Q: The target is an MBL fold hydrolase from Bacteroidota: MISVKSFAFNPFQTNMYVLSDESLEAIVIDPSFSNAQEHAYFDSYILNNKLKLVGVFNTHLHFDHCLGAAYLDQKYGLNYAAHIDGLPFIDGAAKQASYYGLQITEIFAPKLFINGTDKIKFGKSELRILETPGHAAGSLCFVSDTDKFVITGDVLFKESIGRTDLPTGDLDLLLESIHTKLFSLGGDYKVYPGHGPKTSIAEEIARNPFLKFDEIP

The starting nanobody, numbered sequentially along its chain, is: EVQLVESGGGLVQAGDSLRLSCTASGRISSFATMAWFRQAPGKEREFVSVISWNGRITDYADSVRGRFSISADSAKNTVYLQMNSLKPEDTAVYYCAVVQFPLGPLRRLSLLYDHWGQGTQVTVSS

Structure prediction before any mutation:
Amino acid sequence: MISVKSFAFNPFQTNMYVLSDESLEAIVIDPSFSNAQEHAYFDSYILNNKLKLVGVFNTHLHFDHCLGAAYLDQKYGLNYAAHIDGLPFIDGAAKQASYYGLQITEIFAPKLFINGTDKIKFGKSELRILETPGHAAGSLCFVSDTDKFVITGDVLFKESIGRTDLPTGDLDLLLESIHTKLFSLGGDYKVYPGHGPKTSIAEEIARNPFLKFDEIP
Amino acid sequence: EVQLVESGGGLVQAGDSLRLSCTASGRISSFATMAWFRQAPGKEREFVSVISWNGRITDYADSVRGRFSISADSAKNTVYLQMNSLKPEDTAVYYCAVVQFPLGPLRRLSLLYDHWGQGTQVTVSS
């Protein structure tokens, strides 16, 4: 059974996930920590739980989801993986971080590339990958069918959806991704979003104000 | 580009009510998020209340919950903040802000709002 630990780091309260199973192998999704205090908090969690980090994966390459990638490379020897279509976001990421007062001088590009035909494996666990564009090019969701959850990045939130006004954003495409890729998973799947509290597919079908396709105003 | 104009500020006594208005010039997306923030002298700007334009989502800072009420009139391109049971600590410049996209759990983060009004002063004397 996969354990899902979340940390809300940086001024955007971006959810970083640590997934582990009974093997004590663990992966990081969206390394969002941005300063030494957040690094120490994460490191203590890894140490206290005797976890062995074996991979780092990104849902997408907006800067607030990448802030901690260099630290994981330096401290744990792990470069991160993402969809290649997100690479253009890296070029401006350090400037964006600087505008928000973060002391990050460089955000390195991922050296590993994944897409919807790949699987993520750690310990005895496996995640499949959904390509879910509309918020940002190269957006991915990570699914565990065994433990019935999906990590959605900035595609689907509790009672909201990803913004689509930034470069490569497309509202119709985002809605199509949610409807065809996420709503088809089944209502009992838990949703672990890039920001804010967890939810479920059933909850968002029933109550998301941006996804009520059958409701007449 | 949308522009926001706040109005309705003034000097009132503790316990009084006041209604602020924020009128937008230009189109507001049905996916927009609109909010009120305030800044007291010598303090940082803080979140007051938020409303989603096309949804029925509202939220309030704990310090105003139960006393303030946010509403929108899309026909008038206007957001209102009804402020009841005013206290001296509510004294601040009140700013209206908007983004043309959903913010979800980020609705309280001032750094994500792109368009701001000039502010309206509210002063509550004891």
């Amino acid at each position: 059974m996969i354990s899902v630990k979340s940390f809300a780091f940086n001024p955007f309260q971006t959810n970083m996930y640590v997934l582990s199973d009974e093997s004590l192998e663990a992966i990081v999704i969206d390394p969002s920590f941005s300063n030494a205090q957040e690094h120490a908090y994460f490191d203590s969690y890894i140490l206290n739980n005797k976890l062995k980090l074996v991979g780092v994966f990104n849902t997408h390459l907006h800067f607030d989801h990448c802030l901690g990638a260099a630290y994981l490379d330096q401290k744990y020897g792990l470069n991160y993986a993402a969809h290649i279509d997100g690479l253009p976001f890296i070029d401006g990421a350090a400037k964006q971080a600087s505008y928000y007062g973060l002391q990050i001088t460089e955000i390195f590009a991922p050296k590993l590339f994944i897409n919807g035909t790949d699987k993520i494996k750690f310990g005895k666990s496996e995640l499949r990958i959904l390509e879910t564009p509309g918020h940002a090019a190269g957006s991915l969701c990570f699914v565990s069918d065994t433990d019935k959850f999906v990590i959605t990045g900035d595609v689907l939130f509790k009672e909201s959806i990803g913004r689509t006004d930034l470069p490569t954003g497309d509202l119709d495409l985002l809605l199509e991704s949610i409807h065809t890729k996420l709503f088809s998973l089944g209502g009992d799947y838990k949703v672990y979003p890039g920001h804010g509290p967890k939810t479920s597919i059933a909850e968002e079908i029933a109550r998301n104000p941006f996804l009520k396709f059958d409701e007449i105003p | 580009e949308v522009q926001l104009v706040e109005s309705g500020g003034g000097l009132v006594q503790a316990g009084d009510s006041l209604r602020l208005s924020c009128t937008a010039s230009g189109r507001i997306s049905s996916f927009a998020t609109m909010a009120w923030f305030r800044q007291a002298p010598g303090k940082e700007r803080e979140f007051v209340s938020v409303i989603s334009w096309n949804g029925r989502i509202t939220d309030y800072a704990d310090s105003v919950r139960g006393r303030f009420s946010i509403s929108a009139d899309s026909a008038k391109n206007t957001v209102y903040l009804q402020m009841n049971s005013l206290k001296p600590e509510d004294t601040a410049v009140y700013y209206c802000a908007v983004v043309q996209f959903p913010l979800g759990p980020l609705r309280r983060l001032s750094l994500l709002y792109d368009h701001w009004g000039q502010g309206t002063q509210v002063t509550v004397s004891s």

A: Every structure and binding outcome here is a computed prediction, not a measurement.

Q: The binder's Arg107, in CDR3, has no steady contact with the target. Does the R107S candidate hold on more tightly?

A: Seemingly not; its predicted grip loosens greatly. No reliable pose emerges, and the contacts don't explain the loss.

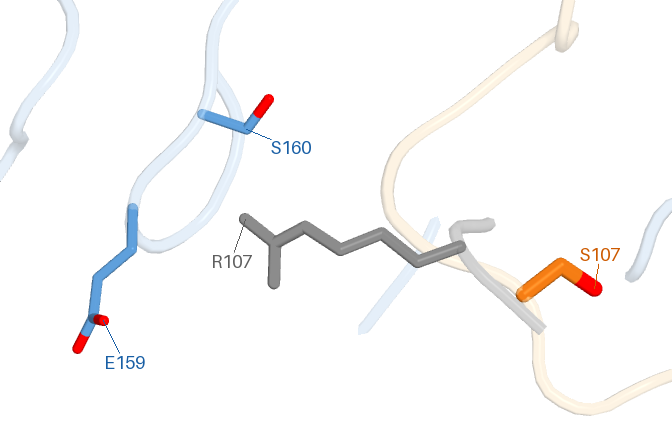
R107S, with the old side chain in gray, the new one in orange, and target residues Glu159 and Ser160 in blue. In every panel, a dashed line is a polar contact in that particular model; the text counts only contacts that most of the models share.

Q: Pro105 in CDR3 rests against the target's Phe157, His195 and Gly196. Is P105F a gain, a loss or neutral?

A: A predicted loss. The candidate cannot be placed with confidence; a phenyl ring may fit poorly where the compact proline sits.

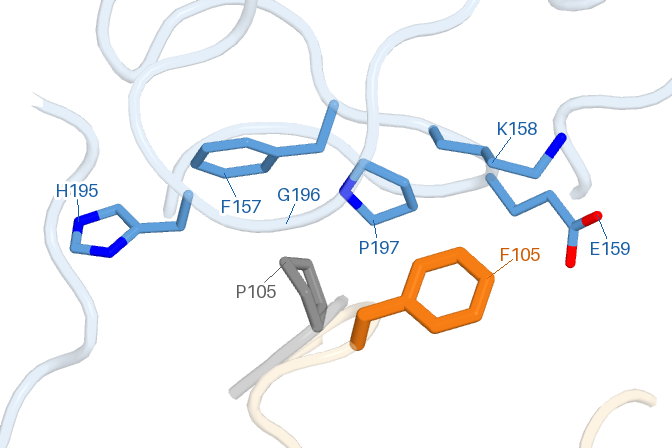
P105F beside the target's Phe157, His195 and Gly196.

Q: Pro102 in CDR3 touches the target's Phe210. What would you expect from P102Y?

A: Expect much weaker binding. The pose is uncertain, perhaps because tyrosine adds bulk and removes proline's restraint on the loop.

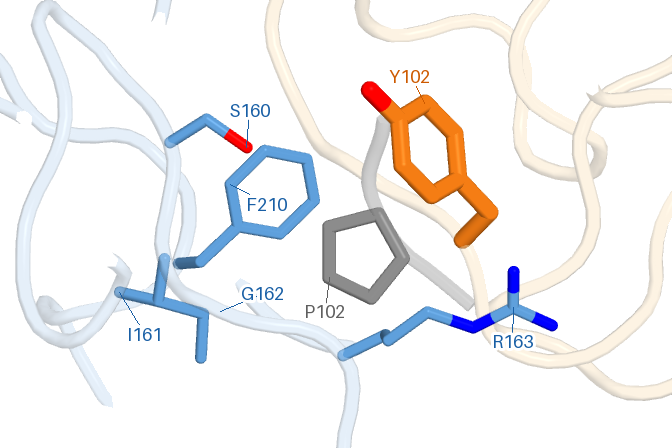
P102Y beside the target's Ile161, Arg163 and Phe210.

Q: Back at the binder's Arg107, which lacks a steady partner, is binding lost with R107G?

A: No, it's predicted to improve, and this becomes the template for further substitutions. Gly107 has no steady contact either, but the binder's Leu112 now meets the target's Tyr100. Since serine fares badly, glycine's backbone freedom probably matters more than removing the charge.

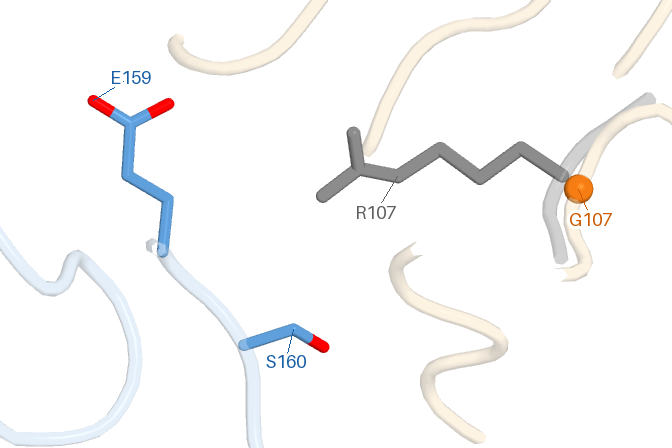
R107G with the target's Glu159 and Ser160.

Q: With the binder's Leu112 now against the target's Tyr100, would L112F bind less well than the template?

A: Yes, less well, by prediction. Phe112 lies against the target's Phe12 instead. The binder's Leu109 and Leu111 pick up the target's Gln13 and Pro11, respectively, but Phe31 and Pro102 lose the target's Ile161, and Leu106 loses Phe12. The larger ring seems to redistribute the packing unfavorably.

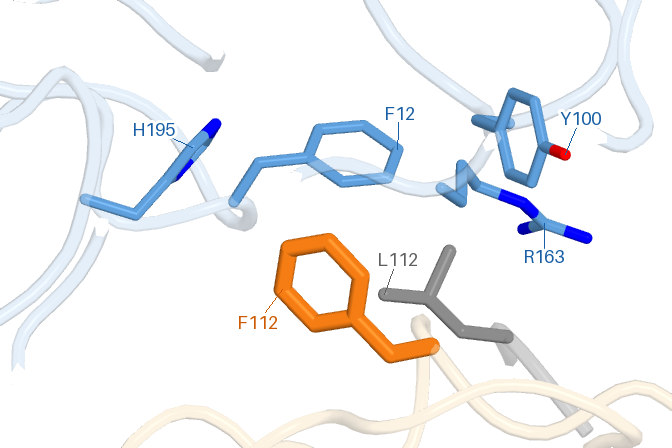
L112F with the target's Phe12 and Tyr100.

Q: Val99 in CDR3 just grazes the target's Arg163. Would V99D be a stronger or a weaker candidate?

A: Far weaker, the prediction suggests, with no dependable pose. Despite the nearby positive charge, aspartate may shed water without gaining a well-aligned salt bridge.

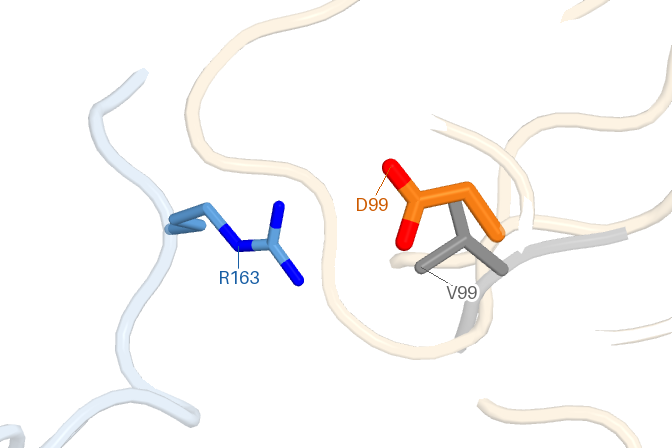
V99D laid onto the template's pose, with the target's Arg163.

Q: Phe101 in CDR3 lies along the target's Arg163, Thr164 and Asp165. Does F101L hold on more tightly?

A: Seemingly not; its modeled grip loosens sharply. No clear binding position emerges. Leucine's branched, nonpolar shape may suit this polar stretch poorly.

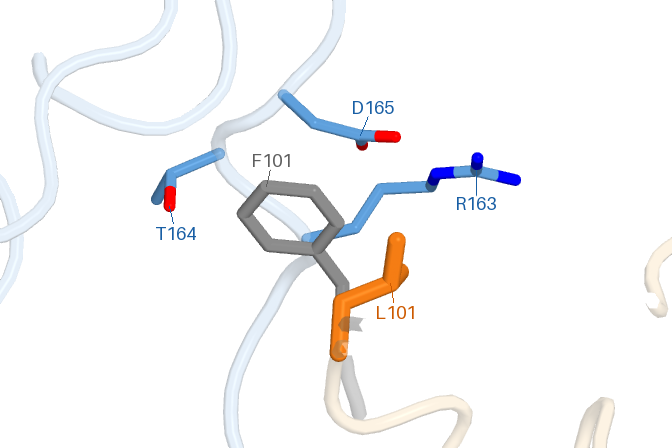
F101L with the target's Arg163, Thr164 and Asp165.

Q: Gly104 in CDR3 makes a backbone hydrogen bond to the target's Ser160. How would you label G104Q: gain, loss or neutral?

A: A large predicted loss, with the pose unresolved. This spot may lack room for a side chain, or need backbone angles that favor glycine.

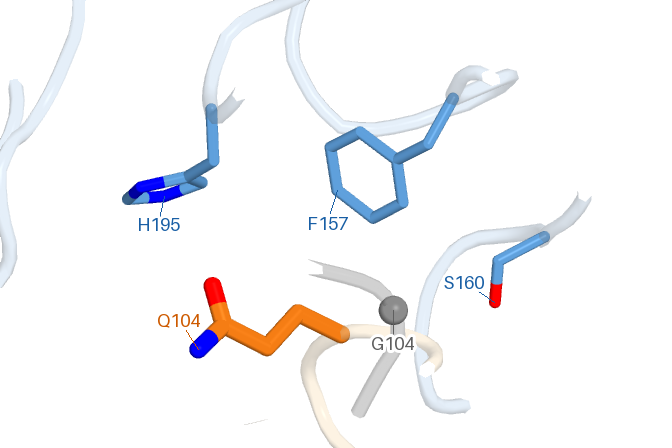
G104Q laid onto the template's pose, with the target's Phe157, Ser160 and His195.

Q: What would you expect from F101S, replacing the binder's ring against the target's Arg163, Thr164 and Asp165?

A: Expect stronger binding, probably. Ser101 hydrogen-bonds to the backbone of Thr164 and stays against Asp165. A small hydroxyl side chain seems to suit this polar loop better than phenylalanine or leucine. The template is now R107G/F101S.

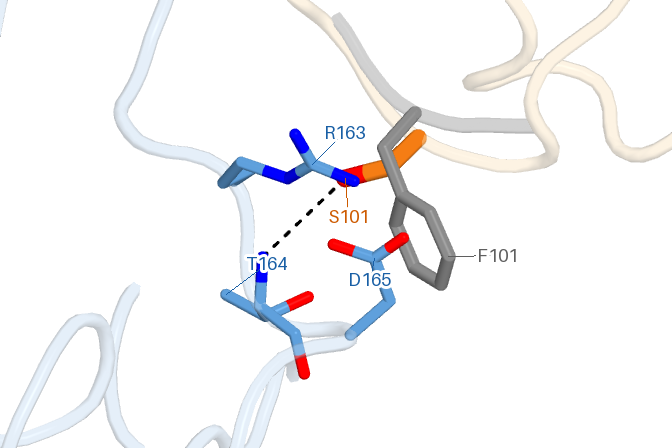
F101S with the target's Arg163, Thr164 and Asp165.

Q: The binder's Pro105 still meets the target's Phe157, His195 and Gly196. Is binding lost with P105H?

A: Yes, predicted binding declines steeply. His105 touches the target's Lys158 and Pro197 instead, suggesting that it doesn't fit proline's niche. The binder's Arg56 also comes near the target's Lys212, where like charges may repel.

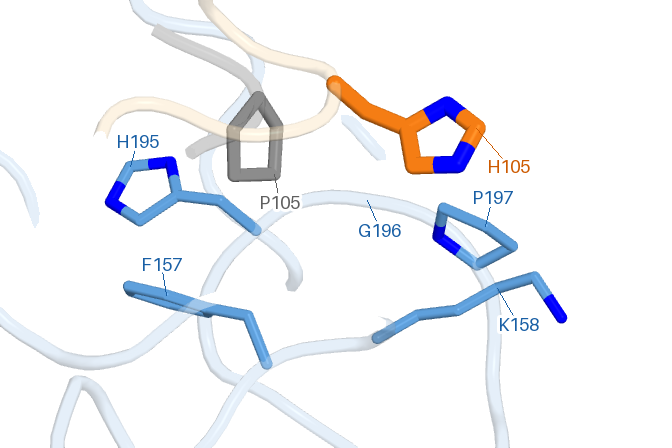
P105H with the target's Phe157, Lys158, His195, Gly196 and Pro197.

Q: Would P105A, at that same Phe157, His195 and Gly196 patch of the target, bind less well than the template?

A: Yes, far less well in the prediction. Ala105 only brushes Gly196, and the binder shifts. Its Ser101 loses the target's Thr164 and Asp165, and its Leu103 loses Arg163. Proline probably both fills the niche and holds the loop in shape.

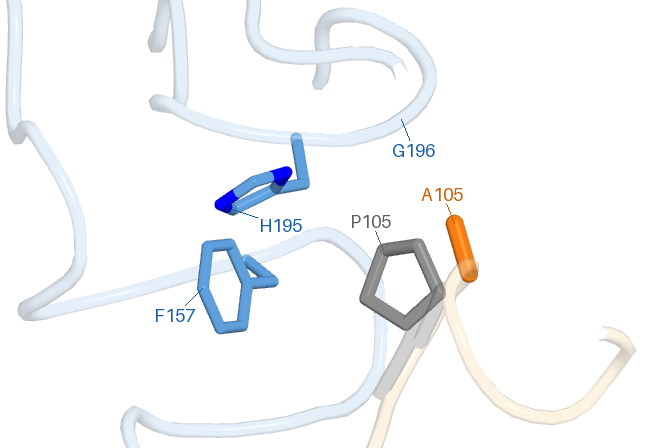
P105A with the target's Phe157, His195 and Gly196.

Q: Asn54 in CDR2 makes only glancing contact with the target's Pro209. Is N54R a stronger or a weaker candidate?

A: Stronger, as modeled. Arg54 lies against the target's Pro209, Phe210 and Ile216. These partners are nonpolar, so its long side chain likely contributes more through packing than charge. The template becomes R107G/F101S/N54R.

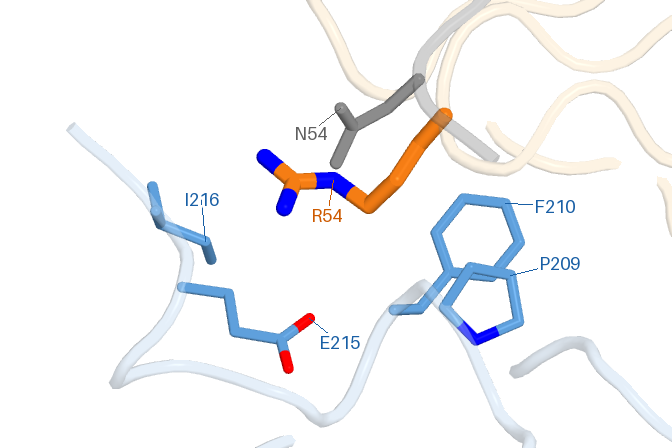
N54R with the target's Pro209, Phe210, Glu215 and Ile216.

Q: Leu106 in CDR3 contacts the target's Phe12 and His195. Does L106Q hold on more tightly?

A: Seemingly not; its predicted grip is much looser. Gln106 keeps His195 but loses Phe12, the pose moves, and the binder's Phe31 leaves the target's Ile161. A polar amide appears to be a poor replacement for leucine against these rings.

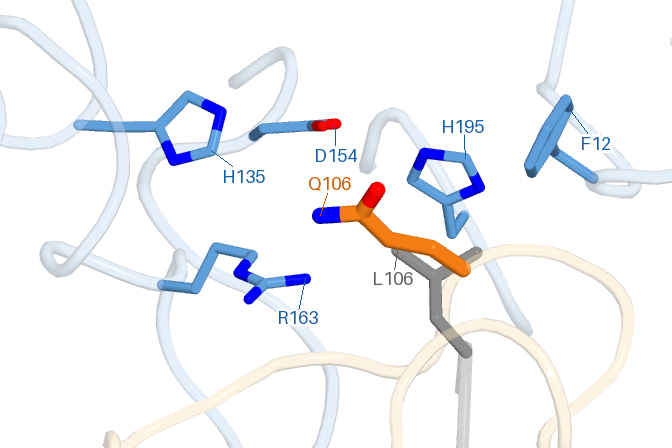
L106Q with the target's Phe12, Arg163 and His195.

Q: The binder's Val99 now lightly touches the target's Arg163 and Asp165. Is V99E a gain, a loss or neutral?

A: A large computed loss, without a trustworthy pose. Both acidic substitutions fare badly here, possibly through buried charge or repulsion from Asp165.

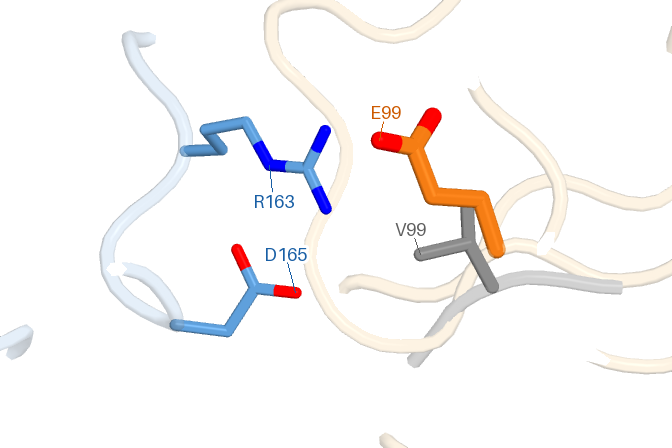
V99E laid onto the template's pose, with the target's Arg163 and Asp165.

Q: The binder's Arg54 spans the target's Pro209, Phe210 and Ile216. What would you expect from R54L?

A: Expect roughly unchanged binding. Leu54 retains Pro209 and Phe210, though not Ile216, which supports the idea that packing counts here and charge is dispensable. The template keeps arginine.

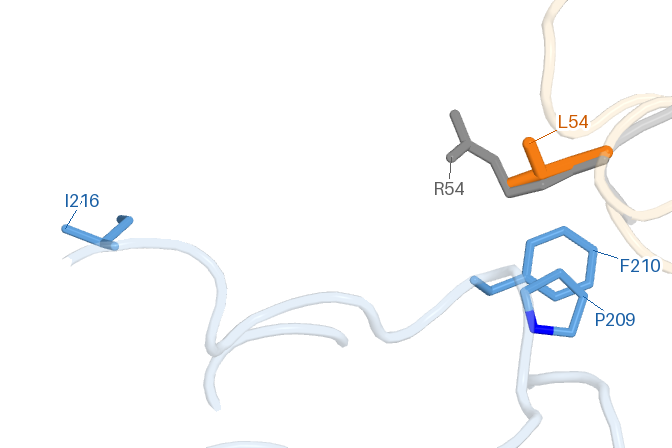
R54L with the target's Pro209, Phe210 and Ile216.

Q: The binder's Ser101 now hydrogen-bonds to both the target's Thr164 backbone and Asp165, resting against the latter. Is binding lost with S101T?

A: No, it's predicted to be preserved. Thr101 sits against the target's Arg163 and Asp165 without those hydrogen bonds, so added packing may compensate. The template keeps serine.

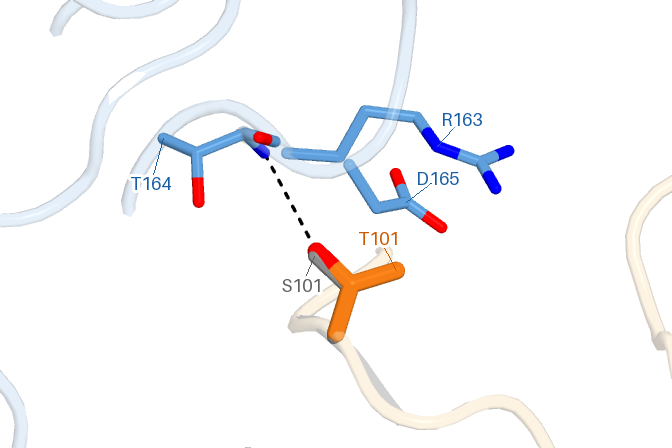
S101T with the target's Arg163, Thr164 and Asp165.

Q: Which design comes out best overall?

A: N54R/F101S/R107G, which has a confidently modeled interface and is predicted to bind far better than the starting nanobody. Its sequence is: EVQLVESGGGLVQAGDSLRLSCTASGRISSFATMAWFRQAPGKEREFVSVISWRGRITDYADSVRGRFSISADSAKNTVYLQMNSLKPEDTAVYYCAVVQSPLGPLGRLSLLYDHWGQGTQVTVSS

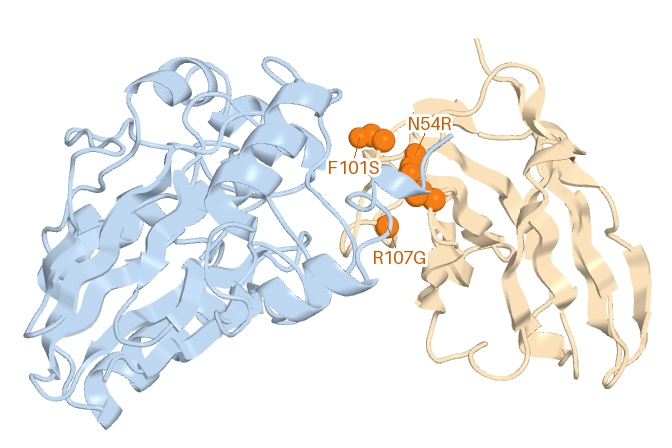
The whole final complex, with the target in pale blue, the binder in pale orange, and the N54R/F101S/R107G substitutions as orange spheres.

Q: What does this target want from a binder?

A: The predictions favor a precisely shaped CDR3 making mostly nonpolar contacts. Keep the binder's Pro102 against the target's Ile161, Arg163 and Phe210, and its Pro105 against Phe157, His195 and Gly196. Glycine is favored at binder positions 104 and 107, probably for loop geometry. The binder's leucines cover the target's aromatic residues: Leu106 meets Phe12 and His195, Leu109 meets Phe12, and Leu111 and Leu112 meet Tyr100.

Outside CDR3, the binder's Phe31 rests on the target's Ile161, Leu171 and Phe210, and its Ile57 on Glu159 and Pro209. Binder position 54 favors arginine or leucine, both able to pack against the target's Pro209 and Phe210. At binder position 101, a small hydroxyl-bearing residue, serine or threonine, suits the target's polar stretch from Arg163 to Asp165.

In the binder, the predictions disfavor replacing either proline or Gly104, and placing an acid at 99, leucine at 101, glutamine at 106, serine at 107 or phenylalanine at 112.